Side-chain swaps in an antibody Fv modelled against ycf53

The starting design is an antibody Fv that finds no reliable placement on its target, the uncharacterized protein ycf53 from Cyanidium caldarium. All structures and outcomes here are computed predictions of the interface, with no experiment behind them.

Target: MNRIRFISLILNLDSCDSNIQEYSRLAYVHDLNKLMDENFVSLLLIILKLAKNSKRLQPTYHNVYLFNLLKSYALSEIDGYVLGHFSRGFVNTLMHYKNAQYETLESLLSANNFFEANKFTQQILLELAGEQSKQRNWMYFTDVHSINHQSVSDLNHLWELYSQGNFGFSIQKRIWISVNKNWKKFWKKIGWINSNSKWLKYPGEFMWAVNAPPGHLPLFNQLRGVYVLEFIFDYYL

Starting design: VH: QVQLVQSGAEVKKPGASVKVSCETSGYTFTSYGISWVRQAPGHGLEWMGWISAYNGDTNYAQKLQGRVTMTTDTSTSTAYMELRSLRSDDTAVYYCARDEWFGDYYFDYWGQGTLVTVSS VL: DIQMTQSPSSVSASVGDRVTITCRASQGISSWLAWFQHKPGKAPKLLIYAASSLQSGVPSRFSGSGSGTDFTLTISSLQPEDFATYYCQQANSYPLTFGQGTRLEIK

Binder residues carry H: for the heavy chain or L: for the light chain, and target residues have no prefix. Numbering is sequential along each chain.

The first variant swaps H:serine 31 to glutamate and H:glycine 33 to aspartate in CDR-H1, and H:aspartate 104 to glutamate in CDR-H3. None of these has a defined contact beforehand. The prediction stays equally poor, with no settled pose.

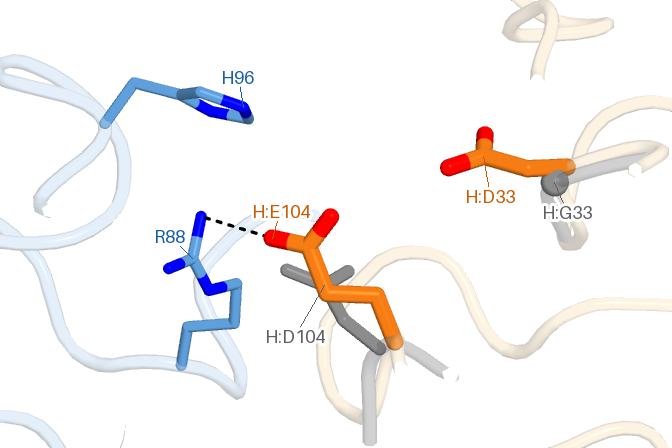
The swaps to H:Glu104 and H:Asp33 near Arg88 and His96, with the old binder overlaid on the new pose, old side chains gray, new ones orange and target residues blue. Dashes in these pictures mark polar contacts in a single prediction; only those that persist from model to model count as bonds in the text.

In CDR-L3, L:tyrosine 94 to glutamate replaces an aromatic ring that has no assignable partner. No benefit is predicted, and the Fv remains unplaced.

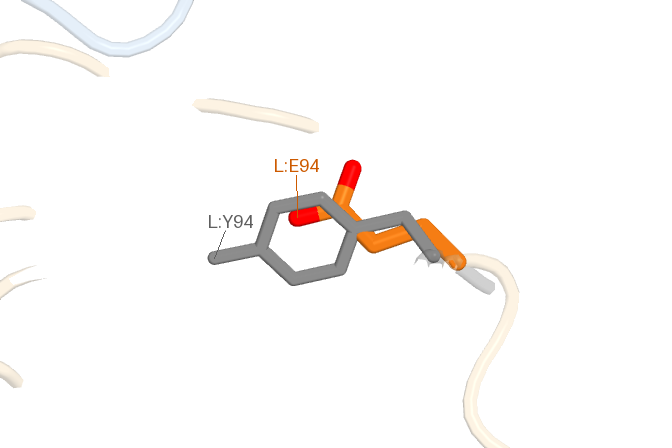
L:tyrosine 94 to glutamate, overlaid on the new pose, with no target residue close enough to draw.

H:glutamate 100 to tyrosine trades a CDR-H3 charge, also without defined contacts, for a ring. It is expected neither to help nor to hurt, and the pose is still too uncertain to interpret.

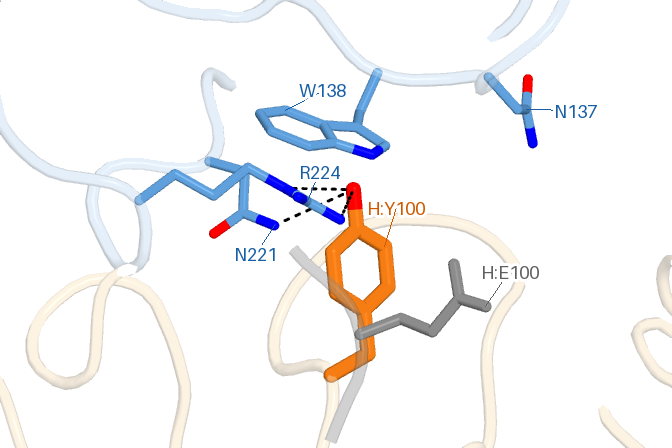
H:glutamate 100 to tyrosine, overlaid on the new pose near Asn137, Trp138, Asn221 and Arg224.

H:aspartate 104 to glutamate, now alone, lengthens an unpartnered acid by one methylene. The predicted effect is strongly positive, and this variant becomes the parent sequence. The Fv takes a defined pose in which H:Glu104 forms a salt bridge with Lys119, probably thanks to its longer reach. The first variant also held this swap, so one or both of its CDR-H1 changes apparently cancel the gain.

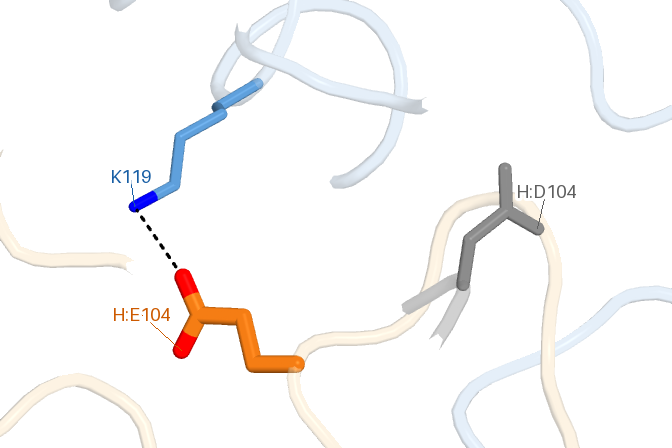
H:aspartate 104 to glutamate, overlaid on the new pose beside Lys119.

The next variant combines H:serine 31 to glutamate, H:glutamate 100 to aspartate and, in CDR-L3, L:alanine 91 to aspartate. H:Ser31 lies against Trp138 and Arg224, hydrogen bonding to the latter through its backbone. H:Glu100 pairs with Arg224, and the L:Ala91 backbone bonds to Lys201. The predicted effect is about neutral, so the parent sequence stands. Those contacts persist, while H:Glu31 reaches Tyr140 and H:Asp100 hydrogen bonds to Asn221. The contacts do not explain the lack of gain.

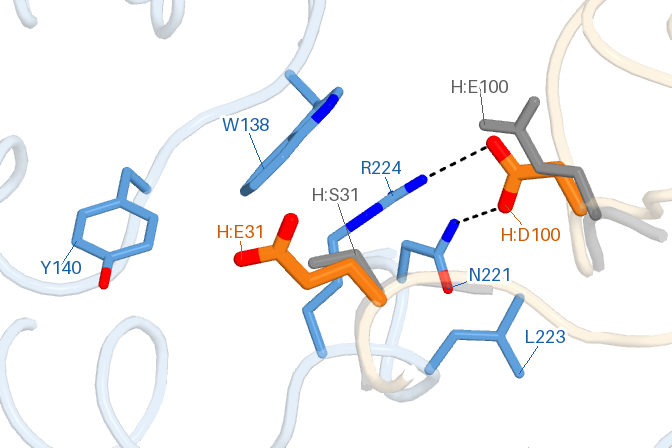
The swaps to H:Glu31 and H:Asp100 among Trp138, Tyr140, Asn221 and Arg224.

H:tryptophan 101 to phenylalanine and H:phenylalanine 102 to isoleucine shrink two CDR-H3 side chains. The tryptophan nestles among Trp199, Phe206, Asn221 and Leu223 and hydrogen bonds to the Leu200 backbone, while H:Phe102 meets Tyr202, Leu219, Phe220 and Asn221. The pair is expected to hurt badly and is dropped. No dependable pose survives. Phenylalanine lacks the indole hydrogen-bond donor, and beta-branched isoleucine may fit poorly, but neither swap is isolated.

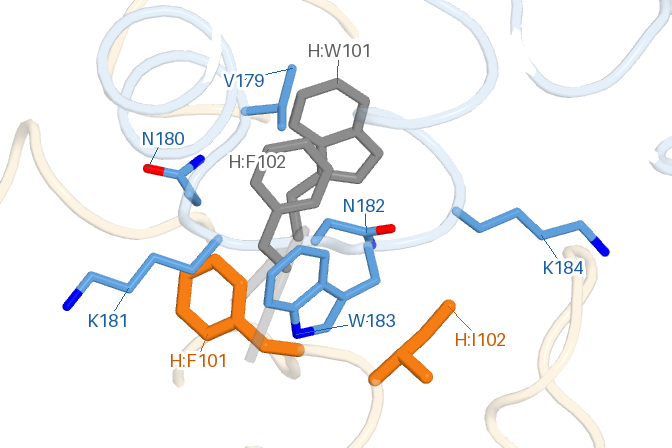
The swaps to H:Phe101 and H:Ile102, overlaid on the new pose near Val179 through Lys184.

H:asparagine 55 to phenylalanine in CDR-H2 comes with H:tyrosine 105 to serine and H:tyrosine 106 to aspartate in CDR-H3. None of the old residues touches the target consistently. A large positive effect is predicted, and all three swaps enter the parent sequence. H:Phe55 rests on Trp187 and Leu223, H:Asp106 forms a salt bridge with Lys201, and H:Ser105 has no lasting partner. Nonpolar burial and charge pairing are the likely contributors, in unknown shares.

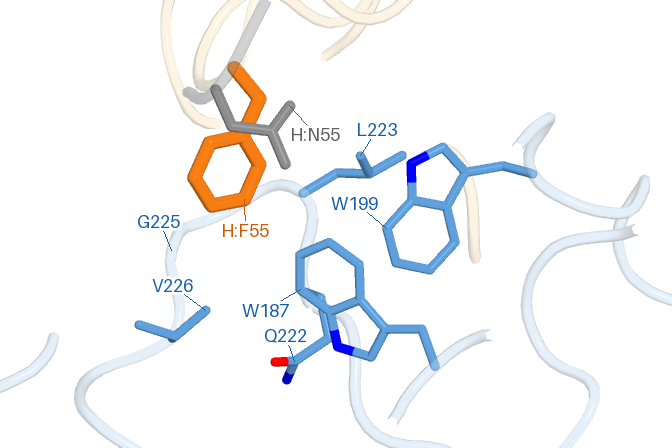
H:asparagine 55 to phenylalanine near Trp187, Trp199, Leu223 and Val226.

Another variant pairs H:phenylalanine 102 to leucine with L:serine 93 to arginine in CDR-L3. H:Phe102 now touches Gln122, Tyr202, Leu219 and Asn221, and L:Ser93 touches Glu205. The prediction hardly moves, and neither swap is kept. Leucine gives up Gln122 for Phe206 and Phe220, suggesting that this pocket does not require a ring. Arginine lies against Glu205 without forming a salt bridge.

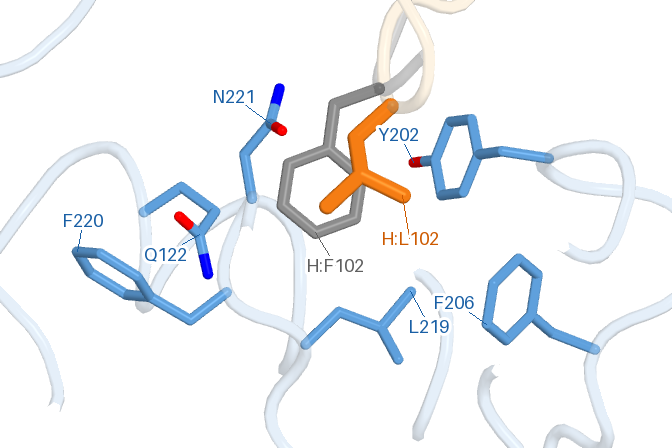
H:phenylalanine 102 to leucine among Gln122, Tyr202, Phe206, Leu219, Phe220 and Asn221.

H:serine 105 to asparagine alters a residue with no persistent contact. The predicted effect is neutral, and serine stays. Asparagine finds no partner either, which probably explains the indifference.

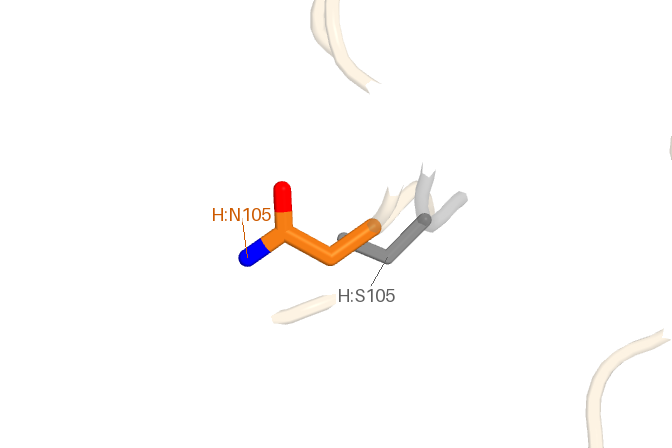
H:serine 105 to asparagine, with no target residue in drawing range.

H:phenylalanine 55 to tyrosine, L:alanine 91 to glutamate and L:tyrosine 94 to phenylalanine are tried together. H:Phe55 covers Trp187 and Leu223, both light-chain residues contact Lys201, and the L:Tyr94 backbone bonds to Glu205. The predicted effect is strongly negative, and the parent sequence is retained. The Fv moves to a different site, with H:Tyr55 against Arg88, His96 and Lys98, L:Glu91 paired with Arg56, and L:Phe94 on Lys55. These contacts cannot show which swap disfavors the earlier pose.

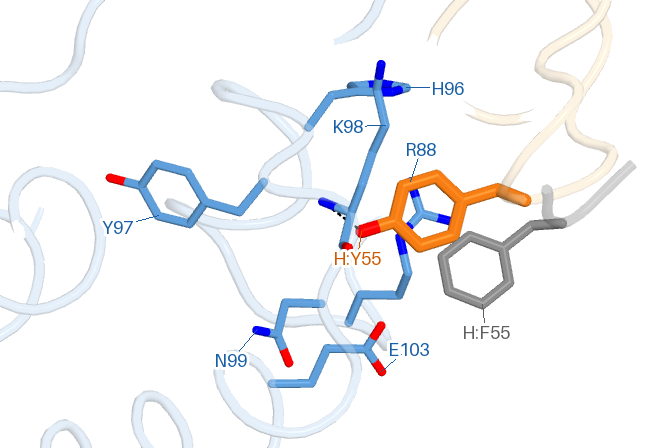
H:phenylalanine 55 to tyrosine, overlaid on the new pose near Arg88, His96 and Lys98.

H:phenylalanine 102 to leucine returns, this time with L:alanine 91 to tyrosine. The phenylalanine occupies the pocket by Tyr202 and Leu219, and the alanine offers only its backbone bond to Lys201. The combination is expected to help slightly and becomes the parent sequence. Leucine again reaches Phe206 and Phe220, while L:Tyr91 exchanges the backbone bond for packing against Pro203. Since leucine brought no gain alongside L:Arg93, the ring on proline may supply the margin, though it is never tested alone.

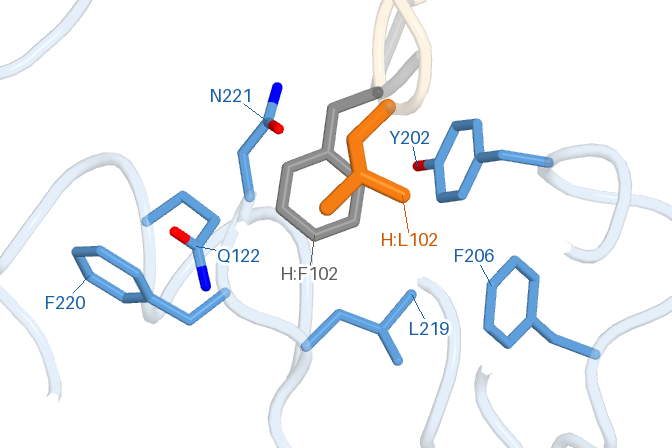
H:phenylalanine 102 to leucine, shown with Tyr202, Phe206, Leu219 and Phe220.

In CDR-H1, H:threonine 30 to leucine changes a residue that only grazes Leu223. No real change is predicted, and threonine remains. Leucine makes the same glancing contact, probably too peripheral to reward added hydrophobicity.

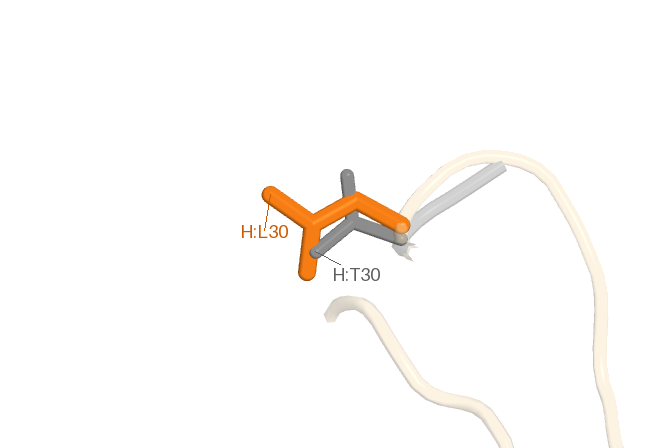
H:threonine 30 to leucine, with no target residue near enough to show.

H:serine 52 to isoleucine in CDR-H2 joins L:alanine 50 to serine in CDR-L2 and L:serine 93 to arginine. H:Ser52 touches Leu223, L:Ala50 has no regular partner, and L:Ser93 touches Glu205. The variant is predicted to be about level with the parent sequence and is set aside. H:Ile52 adds Trp199 and H:Asp57 pairs with Lys184, but H:Trp50 loses Trp199, and H:Tyr54 and H:Phe55 lose Leu223. The bulkier side chain seems merely to redistribute packing.

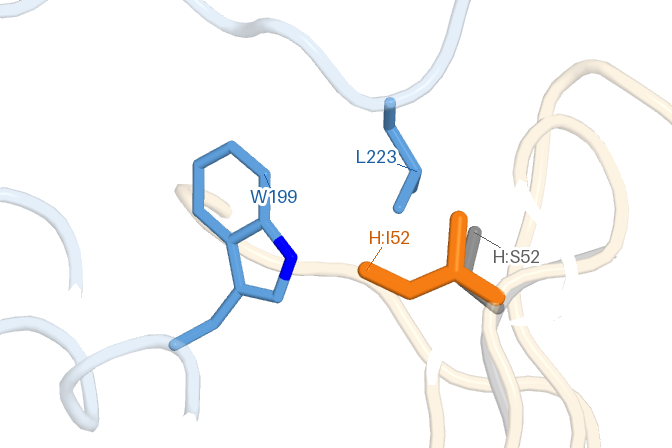
H:serine 52 to isoleucine beside Trp199 and Leu223.

H:leucine 102 to phenylalanine, L:tyrosine 91 to histidine and L:serine 93 to arginine alter the contacts with the Tyr202 pocket, Pro203 and Glu205, respectively. Together they are expected to hurt and are not adopted. Phenylalanine regains Gln122 but loses Phe206 and Phe220, histidine only brushes Lys201 through Pro203, and arginine stays on Glu205. The salt bridge from H:Glu100 to Arg224 and some CDR-H2 packing also disappear. A looser overall fit is the likely cause, with no single swap clearly responsible.

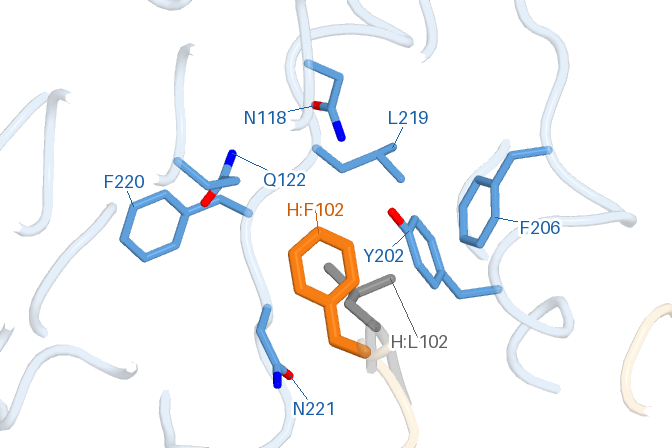
H:leucine 102 to phenylalanine near Gln122, Tyr202, Phe206, Leu219 and Phe220.

The best design overall carries H:Phe55, H:Leu102, H:Glu104, H:Ser105, H:Asp106 and L:Tyr91. Its interface is confidently modelled, and the predicted effect relative to the start is strongly positive.

Final design: VH: QVQLVQSGAEVKKPGASVKVSCETSGYTFTSYGISWVRQAPGHGLEWMGWISAYFGDTNYAQKLQGRVTMTTDTSTSTAYMELRSLRSDDTAVYYCARDEWLGESDFDYWGQGTLVTVSS VL: DIQMTQSPSSVSASVGDRVTITCRASQGISSWLAWFQHKPGKAPKLLIYAASSLQSGVPSRFSGSGSGTDFTLTISSLQPEDFATYYCQQYNSYPLTFGQGTRLEIK

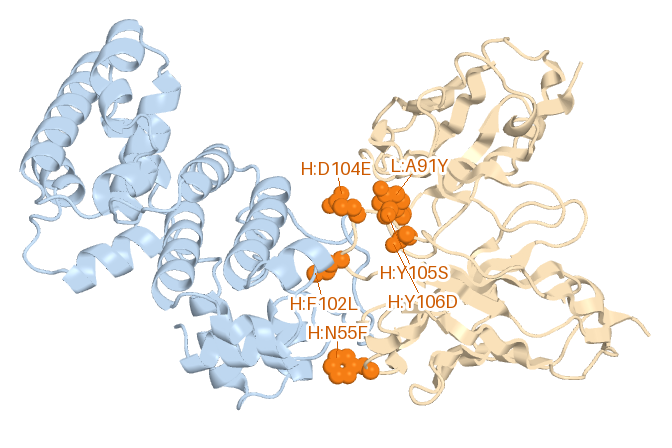
The whole final complex, with the target pale blue, the binder pale orange and side chains that differ from the start as orange spheres.

Against this largely loop-built site, the predictions favor a hydrophobic center flanked by acids. The center uses H:Trp101 against Trp192, Trp199 and Phe206, leucine or phenylalanine at H:102 by Tyr202, and H:Phe55 on Trp187 and Leu223. L:Trp32 and L:Tyr91 add rings against Pro203. H:Glu104 reaches Lys119, the only gain traced to a single swap, while H:Asp106 pairs with Lys201 and H:Glu100 with Arg224. The predictions disfavor the shorter aspartate at H:104, acids at both H:31 and H:33, and shrinking H:101 and H:102 together. They also disfavor the tested combinations that place glutamate or histidine at L:91.